The target was a HEAT repeat domain-containing protein from Nostocales, possibly a single domain of a longer chain. Its binding site spanned several helices and adjoining loops, where nonpolar side chains lay among acidic and basic ones. The binder was an antibody Fv. All structures here were computed, and every outcome reflects a prediction about the interface, with no affinity measured.

Target sequence: MLQLAPTDSVAIVASFLFDPKEQICELAALTLGESRLEEAFDLLRNCWQQTRNVELRGTLLLAIGMLRQDKAIDYLISIVAQGKDIDAKDAIAALAIYREDRELWQRVDQASKQRANQ

Starting Fv: VH: QVQLQESGPGLVKPSETLSLTCTVSGYSISSGYQQGWIRQPPGKGLEWIGSIYDGRRPYYNPSLKTRVTISVDTSKNQFSLKLSSVTAADTAVYYCARGVLRAPKSSNRLSLAIDIWGQGTMVTVSS VL: QSALTQPPSASGSPGQSVTISCTGTSSDDISDTYVSWYQQHPGKAPKLMIYEDSERPSGVPDRFSGSKSGNTASLTVSGLQAEDEADYYCSSIKDLLTIVFGGGTKLTVL

The predicted pose of the binder on its target:
């Protein structure tokens, strides 16, 4: 249902990131990720930083990865290298949607090795 | 070499819990793949049971959701299926499987395909 | 009932082409999704033949091709060989990263 909302209605979709029903939050996050709008990154990142729901945090990082923006990819790579273990696993999973991009996946692999050496 | 192998009892009594384990070799279940279960009743089609994304987030077939649990043991590189309150209708070949979630360049939509299947294990529900 | 509609059977002679359709339902529209195709020989696990509507995994012969127009996906098998005799299933990704399958098509090579 929410996936059919107009993409130019980013503020309306973003308001559902804090809906009491987790499925609504997940759908809102994935809709923002599919939009690839510039303002979607800050909205998703701010929600990710505030929520303590472990499963929703993983979906938010996936949505950030779907944006395919340099700043979103760089943010996820930094989490792989230096984030908490649980967040790094979520970030790797989010970046894995680009596994066939050899250059990007080399960056992910290198960040993972950097983490292991710390 | 990537392999998935189902294990568990082939016979389960009605009302009990069907329990299967998939042992994964050749990749880590924590490396961004989906790990899932599909079943096929004798002579019938494929039915997706559910998947667990990156070993953490389960997604279930709505028709089975109240009876299904998929879980992981990352230390053993295994994932499992529990299906409670079984009946004869749950008699099927059960496959464990690996899914690949991709963001194709040609659209904003995600794709999900099952690129590796286990050999399957028959589970019969009978008194 | 199955979420995606396939004909229960299809047939062709060696060397000919056969097309198997996969049509979404009102609850499982595939116009804006990706469709995959699986081949299953008797007693064996399914094998991925096509993903993302038309892409072939490495090792799948180019005589297998996929397309989608609107709410109907198609698998075409050209240059039919005896080994192509199998069941074929389409699938689609749905909301919240779930999977639905078609009912399957038994392809017979005459």
């Amino acid at each position: 249902m929410l996936q059919l909302a107009p993409t130019d209605s980013v503020a309306i979709v973003a308001s559902f990131l804090f809906d009491p029903k987790e499925q609504i939050c997940e759908l809102a996050a994935l809709t923002l990720g599919e939009s690839r709008l510039e303002e979607a990154f800050d909205l998703l990142r701010n929600c990710w930083q505030q929520t303590r729901n472990v499963e929703l945090r993983g979906t938010l990082l996936l949505a950030i990865g779907m944006l395919r923006q340099d700043k979103a990819i760089d943010y996820l790579i930094s989490i792989v290298a230096q984030g908490k273990d649980i967040d790094a696993k979520d970030a790797i999973a989010a970046l894995a949607i680009y596994r066939e991009d050899r250059e990007l996946w080399q960056r992910v692999d290198q960040a993972s090795k950097q983490r292991a050496n710390q | 070499q990537v392999q998935l192998q189902e294990s568990g009892p082939g016979l389960v009594k009605p009302s009990e819990t069907l329990s299967l384990t998939c042992t994964v070799s050749g990749y880590s279940i924590s490396s961004g793949y989906q790990q899932g279960w599909i079943r096929q009743p004798p002579g019938k089609g494929l039915e997706w049971i559910g998947s667990i994304y990156d070993g953490r987030r389960p997604y279930y077939n709505p028709s089975l959701k109240t009876r299904v649990t998929i879980s992981v043991d990352t230390s053993k590189n295994q994932f499992s299926l529990k299906l409670s309150s079984v009946t004869a209708a749950d008699t099927a070949v059960y496959y464990c499987a690996r899914g690949v979630l991709r963001a194709p360049k040609s659209s904003n939509r995600l794709s999900l395909a099952i690129d590796i299947w286990g050999q399957g294990t028959m589970v019969t529900v009978s008194s | 009932q199955s979420a995606l509609t396939q004909p229960p059977s299809a047939s062709g002679s060696p060397g000919q082409s056969v097309t198997i359709s996969c049509t979404g339902t009102s609850s499982d529209d595939i116009s804006d999704t990706y469709v995959s195709w699986y081949q299953q020989h008797p007693g064996k696990a399914p094998k991925l033949m096509i993903y993302e509507d038309s892409e072939r995994p490495s090792g799948v012969p180019d005589r297998f091709s996929g397309s989608k127009s609107g709410n109907t996906a198609s698998l075409t098998v050209s240059g039919l060989q005896a080994e192509d005799e199998a069941d074929y299933y389409c699938s689609s990704i749905k909301d919240l990263l779930t999977i639905v399958f078609g009912g399957g098509t038994k392809l017979t090579v005459l």

Heavy-chain residues carry the prefix H:, light-chain residues carry L:, and target residues have no prefix. Numbering runs sequentially along each chain. In the starting model, CDR-H3 lay across L62, M66, I97 and Y98 and formed salt bridges with E34 and E100. CDR-H2 reached E55, I86, D90 and A93, CDR-H1 met R99, and CDR-L3 touched Q23. Each variant was built on the baseline, the best design up to that point, and compared with it.

The first variant combined Y to L at position H:53, in CDR-H2, with N to R at position H:108, in CDR-H3. Predicted binding was essentially unchanged, and the starting design remained the baseline. H:Y53 had rested against L62 and A93 and hydrogen-bonded to the A93 backbone, whereas leucine made no lasting contact. H:R108 stayed against E34 and R36 without the hydrogen bonds that asparagine had made, while H:R109 added contact with E34. The lost interactions were apparently dispensable or offset.

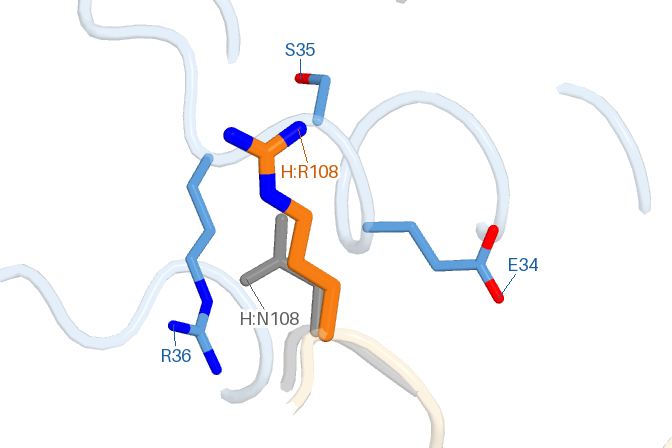
N to R at position H:108 near E34, S35 and R36, with the old side chain in gray, the new one in orange and target residues in blue. Throughout, dashed lines are the polar contacts of just the one model drawn; a bond that most other predictions lack is treated as absent in the text.

Y to W at position H:33, in CDR-H1, was paired with R to S at position H:57, in CDR-H2. The pair was computed to be neutral and was not kept. Tryptophan lay against R99 as tyrosine had, consistent with either ring offering a flat face to arginine. H:S57 exchanged side-chain packing against E55 for hydrogen bonds to the E55 backbone and T59, and H:Y59 also bonded to T59.

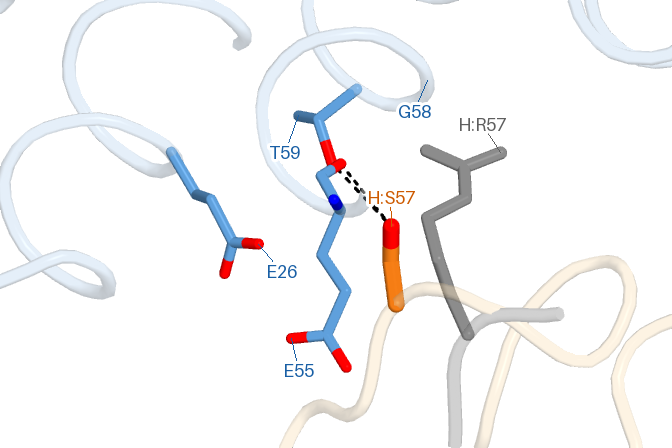
R to S at position H:57, with E26, E55, G58 and T59.

D to F at position L:95, in CDR-L3, was predicted to boost binding, and this variant became the baseline. The aspartate had made no persistent contact, but phenylalanine settled against L27. Replacing a carboxylate, which is costly to shield from water, with a nonpolar group plausibly suited this leucine-bearing helix. CDR-H2 also adjusted: H:D54 left A93 for a salt bridge with K89, and H:Y53 and H:R56 lost their hydrogen bonds to the target backbone.

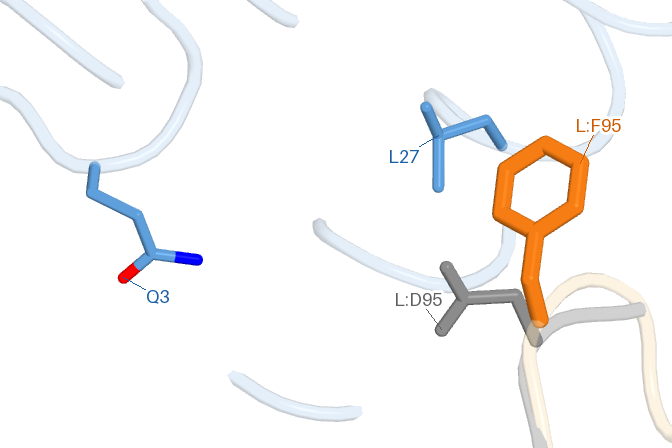
D to F at position L:95, with Q3 and L27.

The next variant carried D to N at position H:54, in CDR-H2, and K to R at position H:105, in CDR-H3. It left predicted binding about where it was, so the baseline stood. H:N54 gave up the K89 salt bridge and lay against A93. H:K105 had only grazed R68, while arginine formed a salt bridge with D101 but brought its positive charge close to R68. That attraction and repulsion may have cancelled.

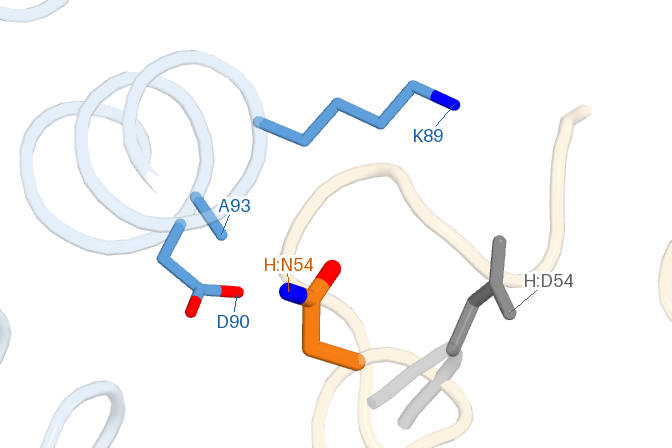
D to N at position H:54, with the old binder laid onto the new pose, near K89, D90 and A93.

S to H at position H:107, in CDR-H3, was computed to be unfavorable and was dropped. Both residues hydrogen-bonded to R36 through their backbone, so the contacts did not explain the decline. The bulkier ring may have fitted the loop less well.

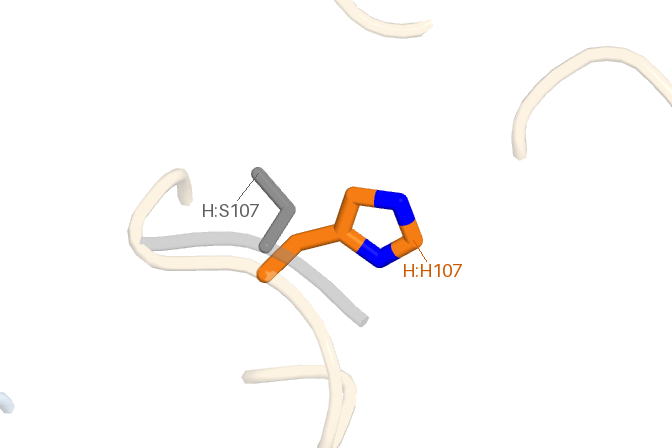
S to H at position H:107, with no target residue close enough to be drawn.

Two CDR-H3 mutations came together, A to Y at position H:103 and R to N at position H:109. They were predicted to diminish binding sharply and were not carried forward. H:A103 had sat against I97 and Y98, its backbone hydrogen-bonded to R68 and I97. Tyrosine extended the packing to M66 and R68 and bonded to the M66 backbone, but the backbone bond to R68 disappeared. H:N109 lost the E34 salt bridge and only brushed R36, and the whole pose shifted. An oversized ring, the missing charge or both could have been responsible.

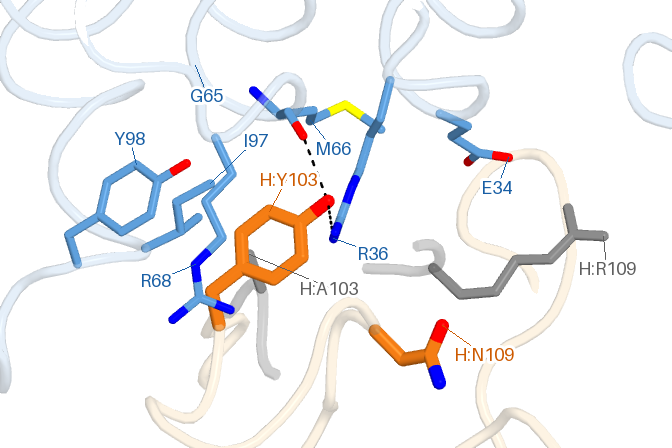
A to Y at position H:103 and R to N at position H:109, with E34, R36, G65, M66, R68, I97 and Y98.

D to N at position H:54 was then combined with L to S at position L:97, in CDR-L3. No appreciable change in binding was predicted, and the baseline was retained. H:N54 traded the K89 salt bridge for a hydrogen bond to D90, which an amide can donate and a charged carboxylate cannot. L:L97 had been only marginally in touch with L30 and L62, so serine had little contact to lose. H:Y59 gained a hold on E26, while L:L96 released Q23 and E26.

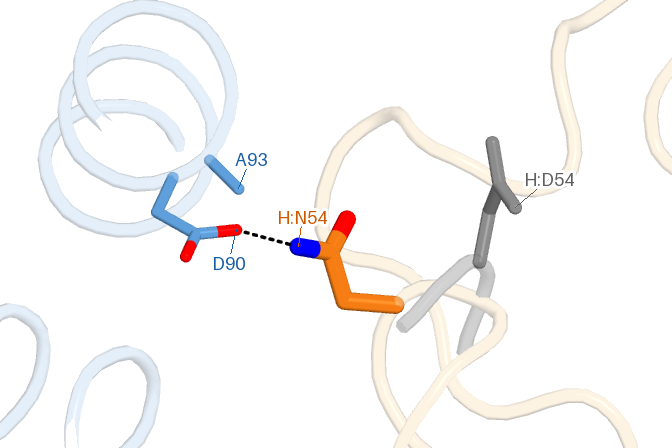
D to N at position H:54, with the old binder laid onto the new pose, near D90 and A93.

Y to L at position H:33 together with L to M at position L:96, in CDR-L3, was computed to be strongly unfavorable, and both were discarded. Leucine scarcely reached R99, where tyrosine had lain against it. L:M96 met L27 and L30 in place of Q23 and E26. Elsewhere, H:D54 lost K89 and approached the like-charged D90, and H:L101 left L62. Since tryptophan had been tolerated at H:33, losing the aromatic face was a plausible cause, though the methionine could not be excluded.

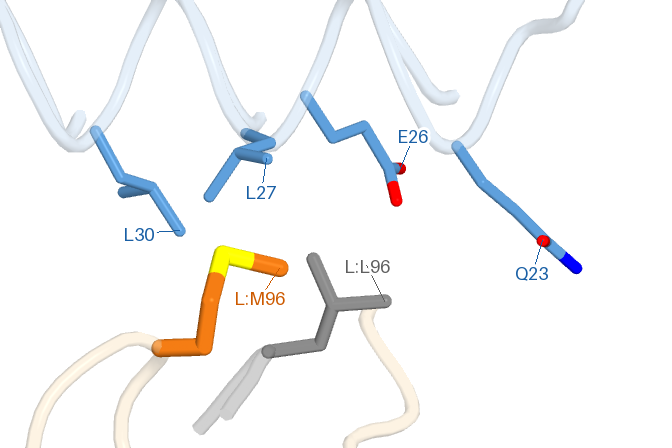
L to M at position L:96, with Q23, E26, L27 and L30.

The conservative mutation R to K at position H:102, in CDR-H3, was predicted to diminish binding and was set aside. Lysine kept the salt bridge with E100 and also rested against that residue, so the local contacts offered no clear reason. The H:D54 bridge to K89 and the H:L101 contact with L62 were both lost, suggesting that arginine's shape helped to position the loops.

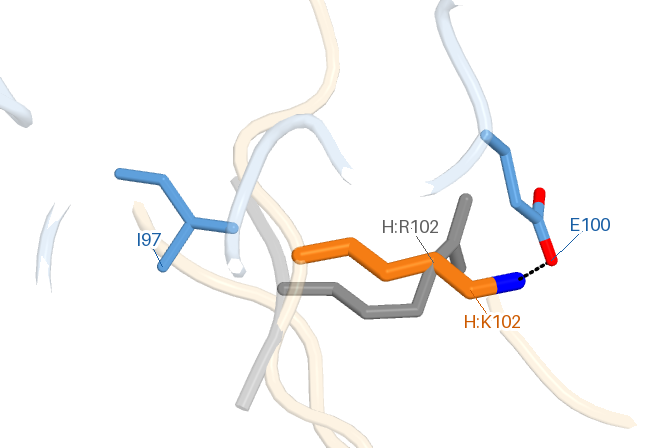
R to K at position H:102, with I97 and E100.

In CDR-H1, S to T at position H:31 was made alongside G to N at position H:32. Predicted binding was greatly diminished, leaving the baseline in place. H:T31 lacked the backbone hydrogen bond that serine had made to R99. Glycine had skimmed I92, A93, A96 and R99, whereas H:N32 pressed against A93 and A96 and took over the backbone bond to R99. H:D54 again moved from K89 toward D90. A polar side chain may have been poorly accommodated so close to the alanines, but the two mutations were not separated.

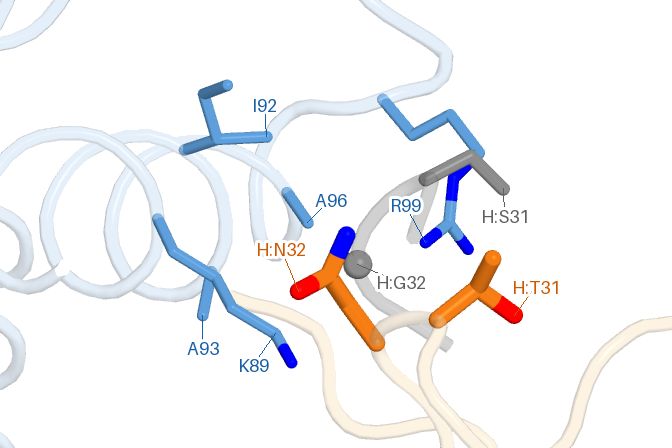
G to N at position H:32 and S to T at position H:31, with K89, I92, A93, A96 and R99.

F to M at position L:95 made no real difference to computed binding, and phenylalanine stayed. Methionine covered L27 in the same way, which suggested that a nonpolar side chain served here without having to be aromatic.

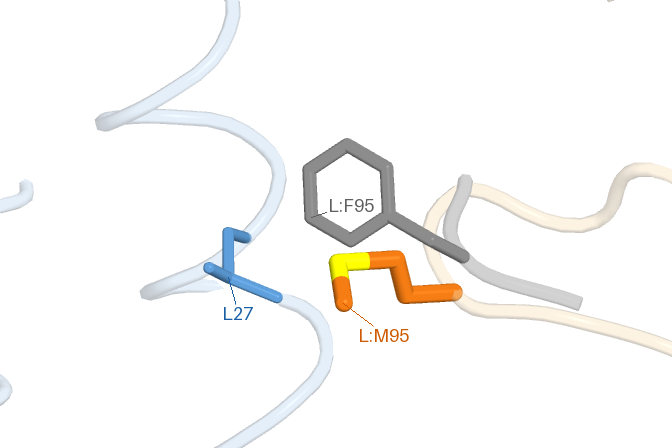
F to M at position L:95, with L27.

Another variant joined D to N at position H:54 with A to L at position H:103. It was computed to be favorable and became the new baseline. H:N54 again exchanged the K89 salt bridge for a hydrogen bond to D90. H:L103 reached M66 and R68 as well as I97 and Y98 and, unlike the earlier tyrosine, preserved the backbone bonds to both R68 and I97. H:Y33 gained a hydrogen bond to R99 and H:Y59 one to E26, while H:Y53 met L62 as H:L101 left it. Leucine may have filled this largely nonpolar patch without displacing the loop. The earlier pairs containing H:N54 had been neutral, but neither mutation was tested alone, so the gain belonged to the combination.

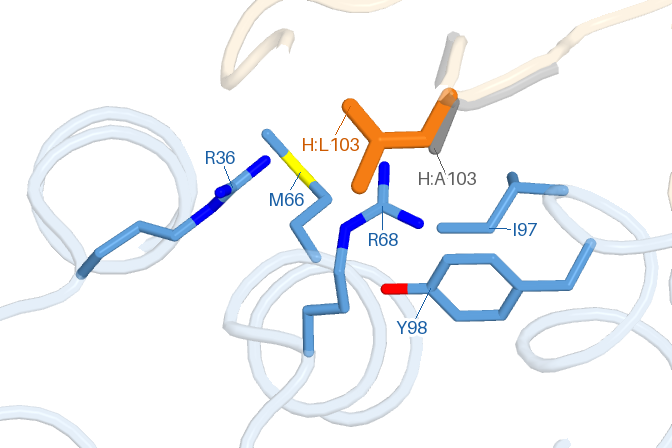
A to L at position H:103, with R36, M66, R68, I97 and Y98.

Y to F at position L:34, in CDR-L1, was computed to be neutral and was not adopted. Neither ring made sustained contact with the target, so the hydroxyl presumably had little to contribute.

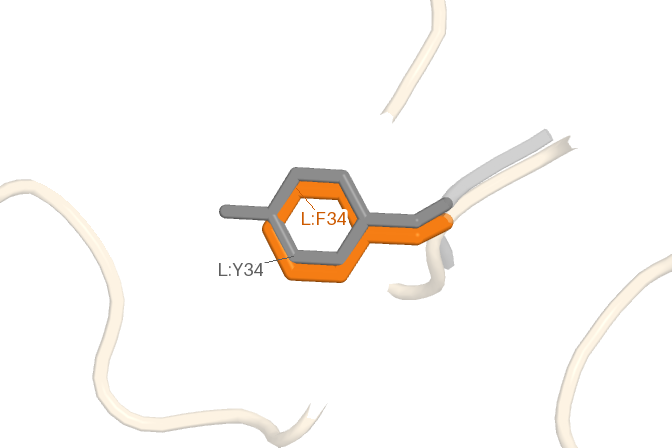
Y to F at position L:34, with no target residue close enough to be drawn.

R to D at position H:56, in CDR-H2, was paired with F to V at position L:95. Binding was predicted to stay about level, and the baseline held. H:R56 had lain along V54, I86 and D90 and formed a salt bridge with D90. Aspartate bridged to K89 instead, though it sat near the like charge of D90. L:V95 no longer reached L27. Unless new CDR-H2 contacts masked that loss, the earlier gain at L:95 may have owed as much to removing aspartate as to touching L27.

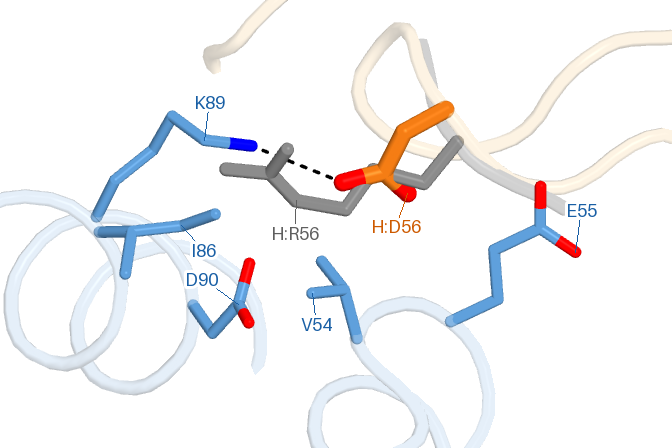
R to D at position H:56, with V54, E55, I86, K89 and D90.

P to I at position H:104, in CDR-H3, was predicted to diminish binding severely and was rejected. The proline backbone had hydrogen-bonded to R68, but isoleucine made no stable contact. The bonds from H:N54 to D90 and from H:Y59 to E26 also vanished. Proline's ring probably held the loop in a shape that presented its carbonyl to R68.

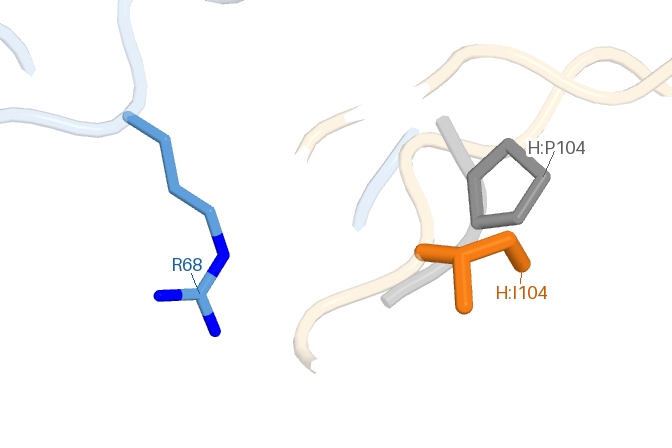
P to I at position H:104, with R68.

N to G at position H:108 had no notable effect on predicted binding, so asparagine was retained. Glycine lost the hydrogen bond to the E34 backbone and the contact with R36, only lightly touching E34 and M66. As with the earlier arginine, this suggested that the side chain mattered little.

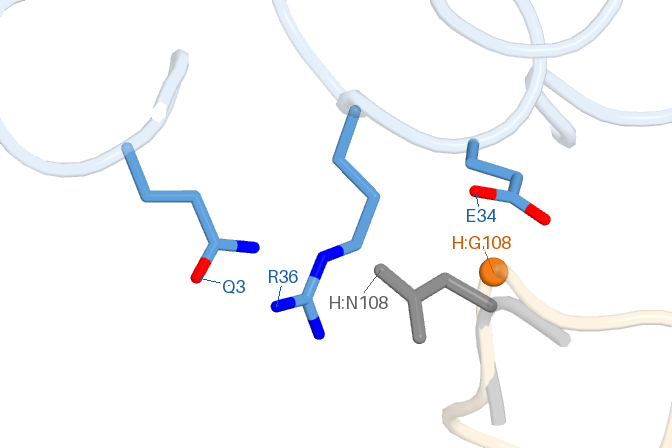
N to G at position H:108, with Q3, E34 and R36.

The best design overall carried D to F at position L:95, D to N at position H:54 and A to L at position H:103. It was computed to be far more favorable than the start, and its interface was predicted with confidence.

Final Fv: VH: QVQLQESGPGLVKPSETLSLTCTVSGYSISSGYQQGWIRQPPGKGLEWIGSIYNGRRPYYNPSLKTRVTISVDTSKNQFSLKLSSVTAADTAVYYCARGVLRLPKSSNRLSLAIDIWGQGTMVTVSS VL: QSALTQPPSASGSPGQSVTISCTGTSSDDISDTYVSWYQQHPGKAPKLMIYEDSERPSGVPDRFSGSKSGNTASLTVSGLQAEDEADYYCSSIKFLLTIVFGGGTKLTVL

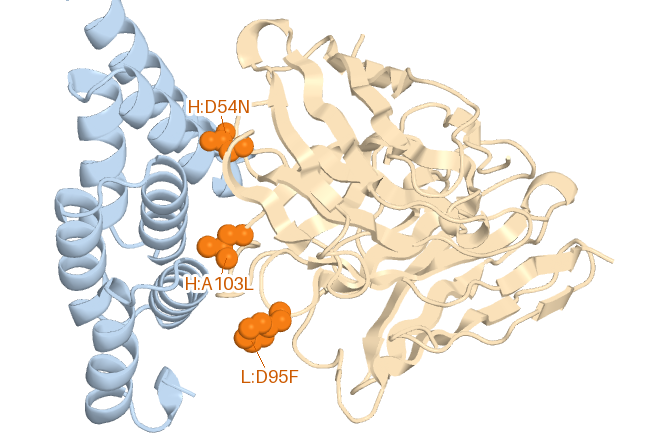
The whole final complex, with the target in pale blue, the binder in pale orange and the side chains that differ from the start as orange spheres.

Taken together, the predictions favored an interface built around CDR-H3. That meant proline at H:104 presenting its backbone to R68, arginine at H:102 facing E100, and a small serine at H:107 by R36. Leucine at H:103 suited the patch of M66, I97 and Y98, in company with asparagine at H:54 bonding to D90. Around this core, the favored designs kept arginine at H:109 for E34, an aromatic ring at H:33 for R99, serine and glycine at H:31 and H:32, and an uncharged, nonpolar residue at L:95 near L27. Positions H:53, H:56, H:57, H:108, L:34 and L:97 tolerated the substitutions tried, mostly in pairs.

The predictions argued against aspartate at L:95, lysine at H:102, isoleucine at H:104 and histidine at H:107. They also disfavored three combinations: H:Y103 with H:N109, H:L33 with L:M96, and H:T31 with H:N32. Added contact alone did not ensure a predicted gain, and the favored designs preserved the backbone hydrogen bonds from CDR-H3 to R68 and I97.